The target was a putative pre-16S rRNA nuclease from the Microgenomates group.

Target sequence: MPVTLAFDIGLAHTGVAISYENKIAEGLTTIHTQNLDLLQQEIIDLVKRYQPDILVFGIPQKGPLPQHVGLLKNKLEATLSLPIILVNEDLSTRLATRAMIDANKGPRYRRLNNHQVAAASILQFYLDNLIE

Starting binder sequence: SEEEEKKKQIKEIRMILAMLKMPRNILMGLLEFYHKKHKKLSDPKSEEAKKILDKMKSLAAQIEIVDKKIAKYRQELRKLQ

Predicted complex (target, then binder):
Amino acid sequence: MPVTLAFDIGLAHTGVAISYENKIAEGLTTIHTQNLDLLQQEIIDLVKRYQPDILVFGIPQKGPLPQHVGLLKNKLEATLSLPIILVNEDLSTRLATRAMIDANKGPRYRRLNNHQVAAASILQFYLDNLIE
Amino acid sequence: SEEEEKKKQIKEIRMILAMLKMPRNILMGLLEFYHKKHKKLSDPKSEEAKKILDKMKSLAAQIEIVDKKIAKYRQELRKLQ
């Protein structure tokens, strides 16, 4: 029953969500940095604290971030012995996931900022499509 | 109108197909990770190797179910076009 951390990686903000064995994605925190070395350090600290089995990085499909996140993944894989999965998000996927989360999910996502909602949306849709 | 309802259904199905890429990509990435981990093992008959193969089989089964959902929605889309 894997613990999963999902990251919505942006230029200045990275939203973080977590799921435990109950398959419910919860917003966790937002990392505020443009520095990839600091982002790497924050991710390592979260891994130490929450002991996840899987990391998921949601990234925009275009722009400079995909290359930067690929370098980050490679550095983290050298340090961590767990799967780090990149998910490229186009605009329609982000809008559809956000709309699905907003519809009748209750108030747990309404108090989160947009970055945390994006991370939780990625994670929740993944969990919703797993076989029990 | 019926034409407007049909356009709405097409848009909805295309959105669902776009969303299904994400769980499929995550499952494929996990399968690839465990495939690499399995290839690094010196003993393919060890208990660790058996556990990794079981994870890979479970991931493949989940990918197949997602692919069946994708095929079903693609067929629905063709009927509307």

All structures and binding outcomes here were predicted by computer, and none was measured.

## Step 1: P23A and I26A

Two residues in the binder's first helix became alanine. P23 had rested against target F125, Y126 and N129, and I26 against target V56, I85, V87 and Y126. The variant was much less likely to bind, by the model, and the starting design remained the baseline. No reliable binding pose emerged. Lost hydrophobic packing was a plausible cause, though the two effects could not be separated.

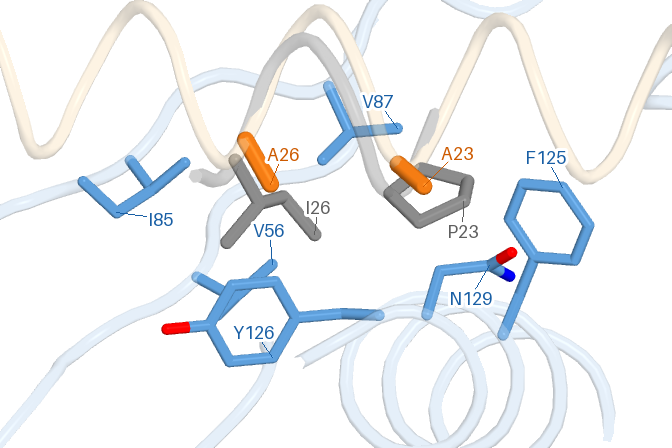
Binder P23A and I26A near target V56, I85, V87, F125, Y126 and N129, with old side chains gray, new ones orange and target residues blue. Only one of the repeated predictions is pictured each time, with dashes for its possible hydrogen bonds; the description keeps to bonds found in a majority of the models.

## Step 2: M19Y and L30N

In the same helix, M19 had touched target A96, M100 and F125, while L30 had covered target I54, P83 and I85. The pair made a far poorer predicted binder and was dropped. The model could not place it with confidence. A rigid ring may have fitted badly where flexible methionine had lain, or the polar amide may have been unsuited to a nonpolar patch.

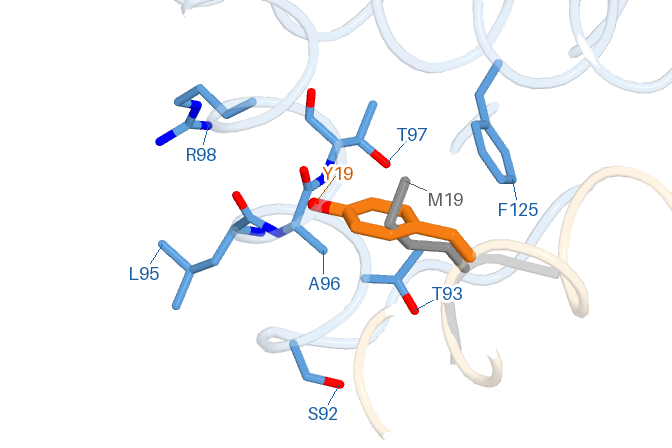
M19Y, overlaid on the baseline pose, near target T93, A96, T97 and F125.

## Step 3: A18K and L30E

Binder A18 had made a backbone hydrogen bond to target T93, and L30 had lain on target I54, P83 and I85. This variant was predicted to bind much more weakly and was discarded. Its pose was uncertain. Burying glutamate's charge against hydrophobic residues would be costly, although lysine could also have contributed.

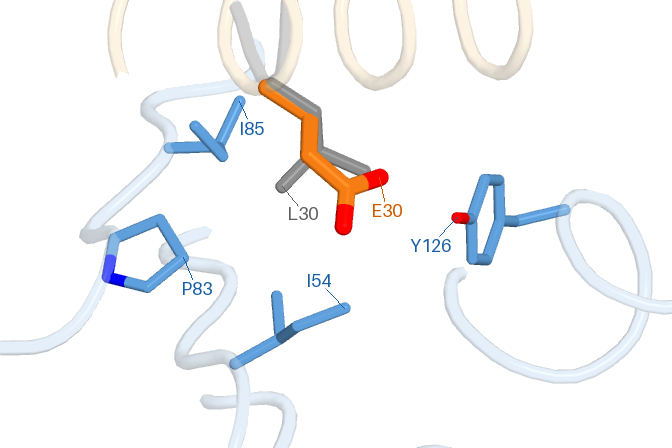
L30E, overlaid on the baseline pose, beside target I54, P83, I85 and Y126.

## Step 4: A18K and M22L

A18K, at the hydrogen bond to target T93, was now paired with a substitution at binder M22, which had contacted target V87, I122 and F125. The result was a far better predicted binder and became the baseline.

K18 had no stable partner, and L22 touched only target I122. In the binder's second helix, I65 gained contact with target E132, and K69 a hydrogen bond to the backbone of target I131. The substituted residues' own contacts did not explain the gain. Since lysine was tolerated here, L30E became the likelier culprit in step 3.

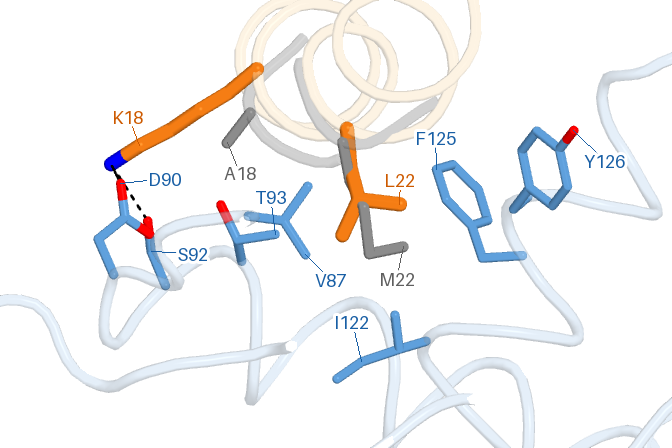
A18K and M22L near target V87, T93, I122 and F125.

## Step 5: I65N and Q75S

Both positions lay in the second helix. Binder I65 had touched target L130, I131 and E132, whereas Q75 had no lasting contact. By the model, the variant was more likely to bind, and both substitutions joined the baseline.

N65 kept only target I131, and S75 made no stable contact. Binder Q62 now met target I131 and hydrogen-bonded to its backbone, while K69 lost its bond to that backbone. Binder L22 also reached target E89. The target's tail may have settled more favorably, but neither substitution was tested alone.

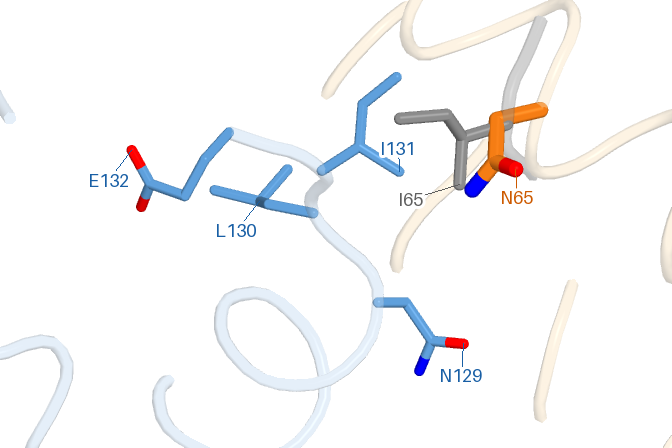
I65N beside target N129, L130, I131 and E132.

## Step 6: P23I and I26W

Binder P23 had sat against target F125, Y126 and N129, and I26 against target V56, V87 and Y126. With these larger residues the design was predicted to bind far more weakly, so the baseline stood. No dependable pose was found. Both replacements were hydrophobic, suggesting a problem of shape or bulk.

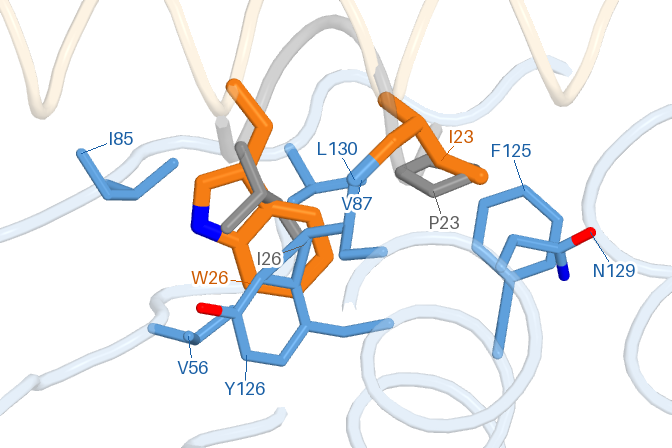
P23I and I26W near target V56, V87, F125, Y126 and N129.

## Step 7: P23I and K69L

P23I, facing target F125, Y126 and N129, was combined with a substitution at binder K69, a hydrogen-bond donor to target N129. The model rated this variant much less likely to bind, and it was set aside. Its placement was unresolved. Leucine's side chain could not form that bond, but the substitution shared with step 6 cast suspicion on losing the proline.

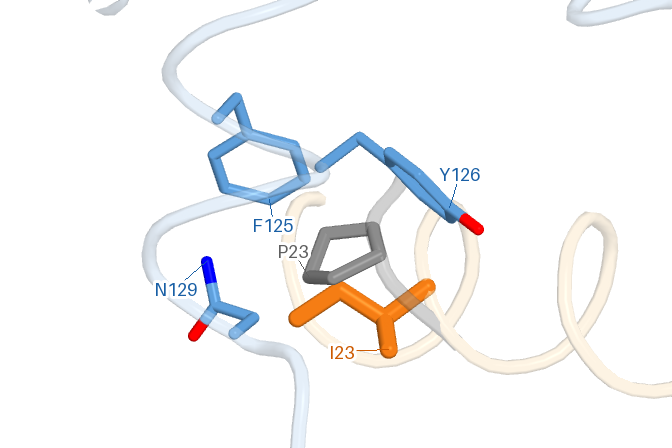
P23I beside target F125, Y126 and N129.

## Step 8: I26K and L30E

Binder I26 had contacted target V56, V87 and Y126, and L30 had contacted target I54, P83 and I85. The charged pair gave a much poorer predicted binder and was not kept. No trustworthy complex resulted. Both charges would have faced the target's largely nonpolar strand surface, probably giving up water with little in return.

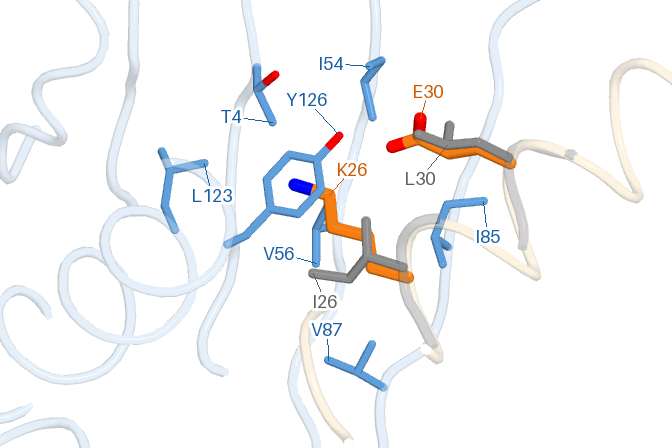
I26K and L30E, overlaid on the baseline pose, near target I54, V56, I85, V87 and Y126.

## Step 9: P23H

Only binder P23 changed, at its seat against target F125, Y126 and N129. The variant was predicted to bind much more weakly, leaving the baseline in place. The model found no convincing pose. This isolated the importance of position 23, where alanine and isoleucine had also appeared in poor variants. Proline's compact ring may have fitted the aromatic surface, or its restricted backbone may have shaped the helix.

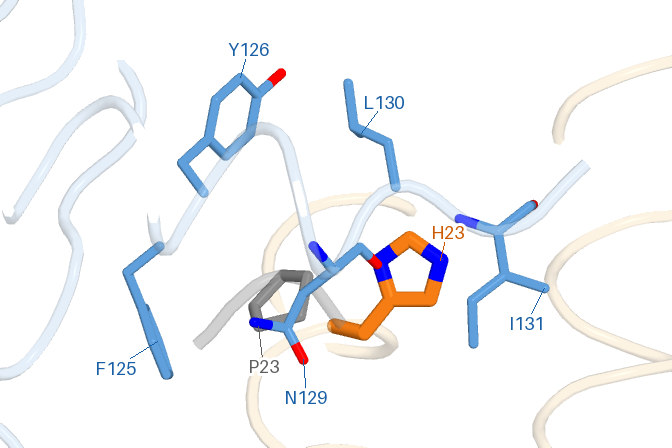
P23H near target F125, Y126, N129 and L130.

## Step 10: L22M

Binder L22, which had touched target E89, I122 and Y126, reverted to methionine. This was a better predicted binder and became the baseline. M22 contacted target V87, E89, I122 and F125, its longer, flexible chain apparently filling the site better. In hindsight, step 4's gain may have owed more to A18K, although the surrounding sequence had since changed.

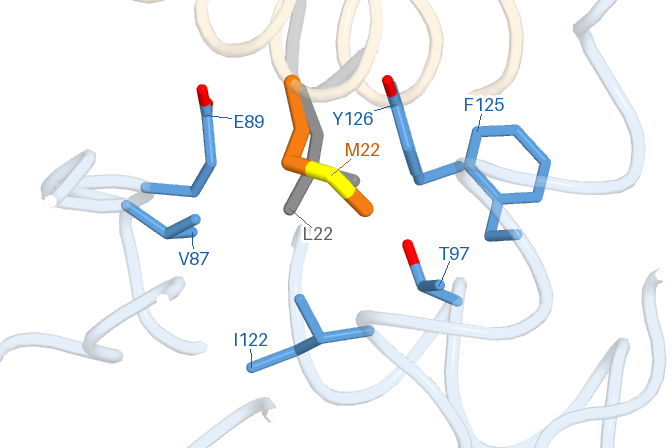
L22M among target V87, E89, I122, F125 and Y126.

## Step 11: L30V

Valine replaced binder L30, which had covered target I54, P83 and I85. The variant was about as likely to bind, by the model, and leucine was retained. V30 kept the same partners, suggesting that a slightly smaller aliphatic side chain was enough for this patch.

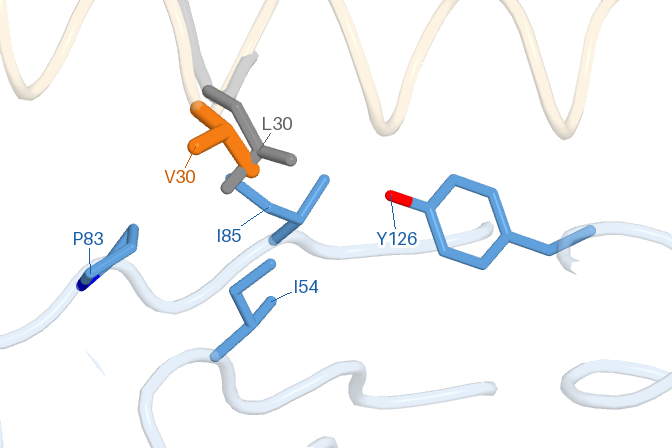
L30V against target I54, P83, I85 and Y126.

## Step 12: M22D

Aspartate replaced binder M22 amid target V87, E89, I122 and F125. The design was predicted to bind more weakly and was dropped. D22 packed only against target V87 and brought a negative charge close to target E89. Repulsion and lost hydrophobic contact probably both contributed.

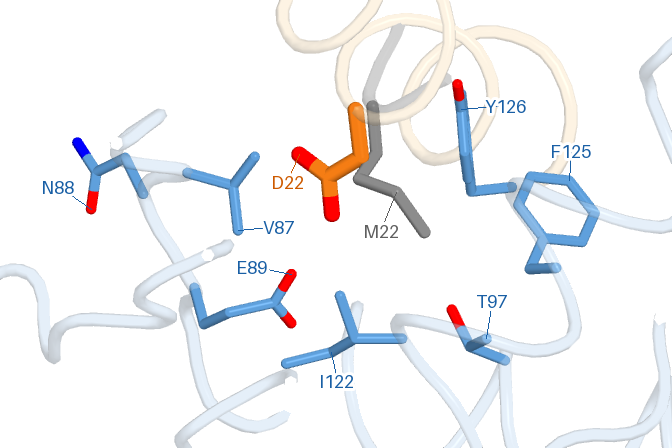
M22D near target V87, E89, I122 and F125.

## Step 13: N65R

Binder N65, which had leaned on target I131, became arginine. This made a poorer predicted binder, so asparagine stayed. R65 touched target E132 instead, but no salt bridge was seen. The long side chain may have fitted the tail less well despite the opposite charge nearby.

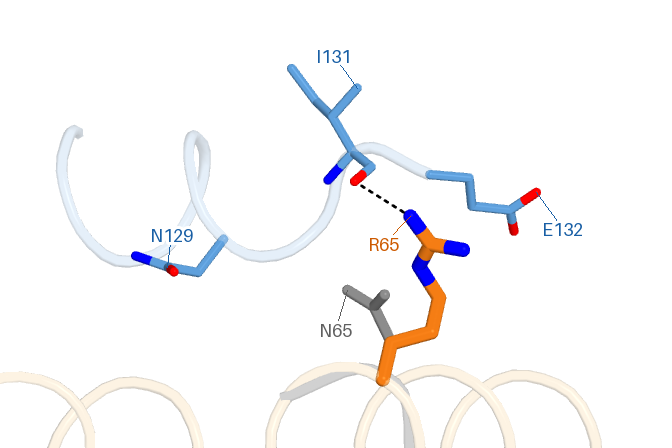
N65R beside target N129, I131 and E132.

## Step 14: I26F and K69L

Binder I26 had nestled among target V56, I85, V87 and Y126, while K69 had hydrogen-bonded to target N129. The variant was far less likely to bind, by the model, and was discarded. Its pose could not be established. Phenylalanine may have crowded the site, as tryptophan might have earlier, but K69L could also have been responsible.

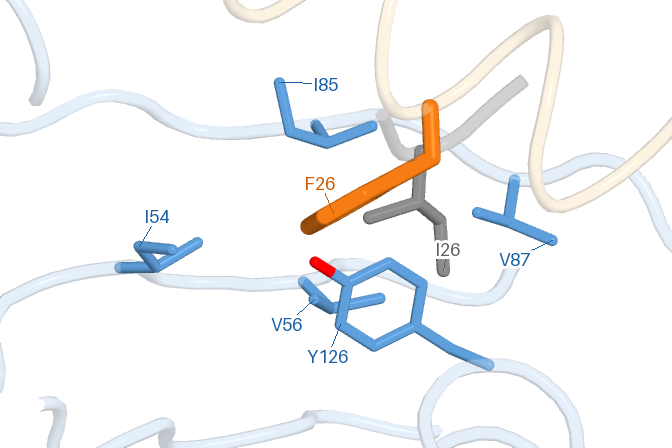
I26F among target V56, I85, V87 and Y126.

## Step 15: K18R and L20S

In the first helix, binder K18 had only grazed target T93, and L20 had rested on target F125. The outcome was a much poorer predicted binder, and the baseline held. No credible pose emerged. Serine would have removed hydrophobic contact and might have weakened the helix, though an effect of arginine could not be excluded.

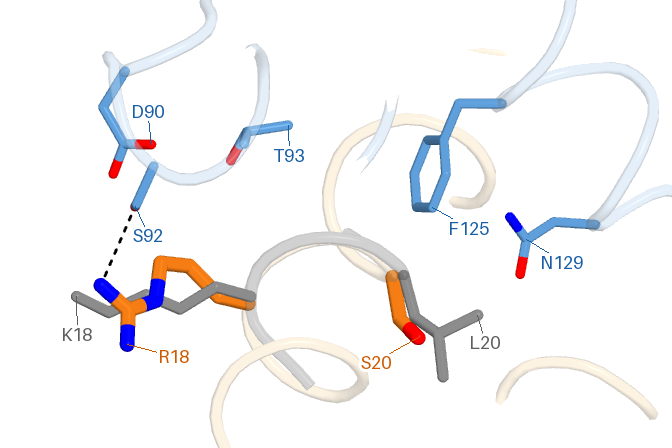
K18R and L20S near target S92, T93, F125 and N129.

## Step 16: M19T and L30Y

Binder M19 had stretched across target T93, A96, T97, M100 and F125, and L30 across target I54, P83 and I85. This pair was predicted to bind far more weakly and was not adopted. The model could not settle on a placement. Threonine may have been too short to span methionine's site, or tyrosine too bulky for leucine's.

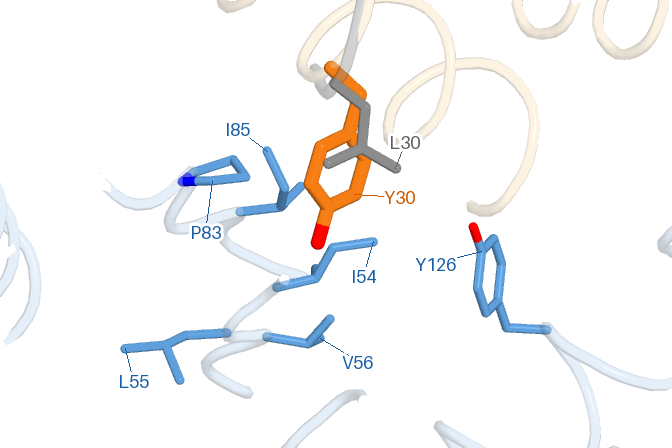
L30Y, overlaid on the baseline pose, near target I54, V56, P83 and I85.

## Step 17: K69N

Asparagine replaced binder K69, the hydrogen-bond partner of target N129. The variant was predicted to bind about as tightly, and lysine was kept. N69 made no lasting contact, so the bond appeared dispensable. That pointed toward P23I and I26F in steps 7 and 14, although leucine at 69 was never tested alone.

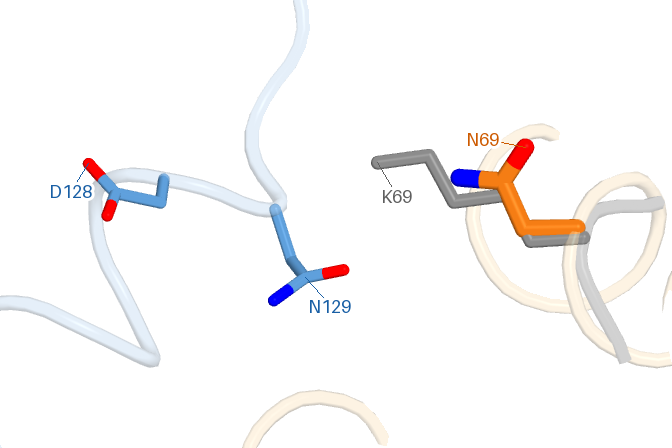
K69N near target D128 and N129.

## What the predictions favored

The best design came from step 10 and differed from the start by A18K, I65N and Q75S. It was a far better predicted binder than the start, with a confidently modelled interface.

Final binder sequence: SEEEEKKKQIKEIRMILKMLKMPRNILMGLLEFYHKKHKKLSDPKSEEAKKILDKMKSLAAQIENVDKKIAKYRSELRKLQ

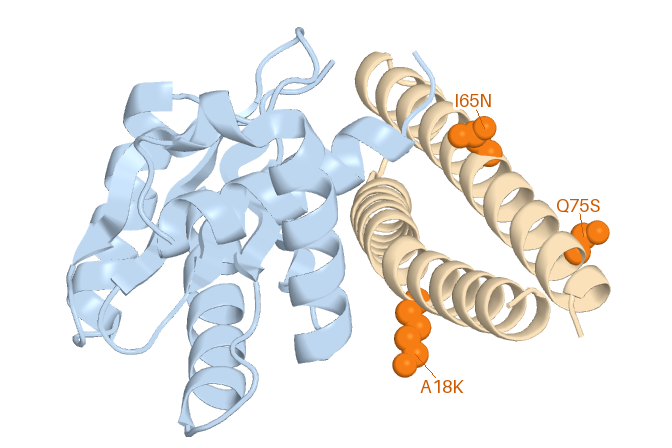
The final complex, with the target pale blue, the binder pale orange and side chains that differ from the start as orange spheres.

The predictions favored a hydrophobic first helix. Binder M15 and M19 lay along the target helix around T93 and A96, while L20, M22, P23 and L27 gathered around target F125 and Y126. Binder I26, L30 and F33 covered the target's strands and the loop at P83. The clearest preferences were proline at 23, methionine over leucine or aspartate at 22, and leucine or valine at 30. Paired substitutions also supported keeping M19, L20 and I26.

At the edges, the best design carried lysine at 18, and its second helix met the target's tail through Q62 and N65, while K69's hydrogen bond appeared optional. The predictions argued against arginine at 65 and a negative charge near target E89. With less certainty, because those substitutions came in pairs, they also disfavored charged, polar or aromatic side chains at binder positions 26 and 30.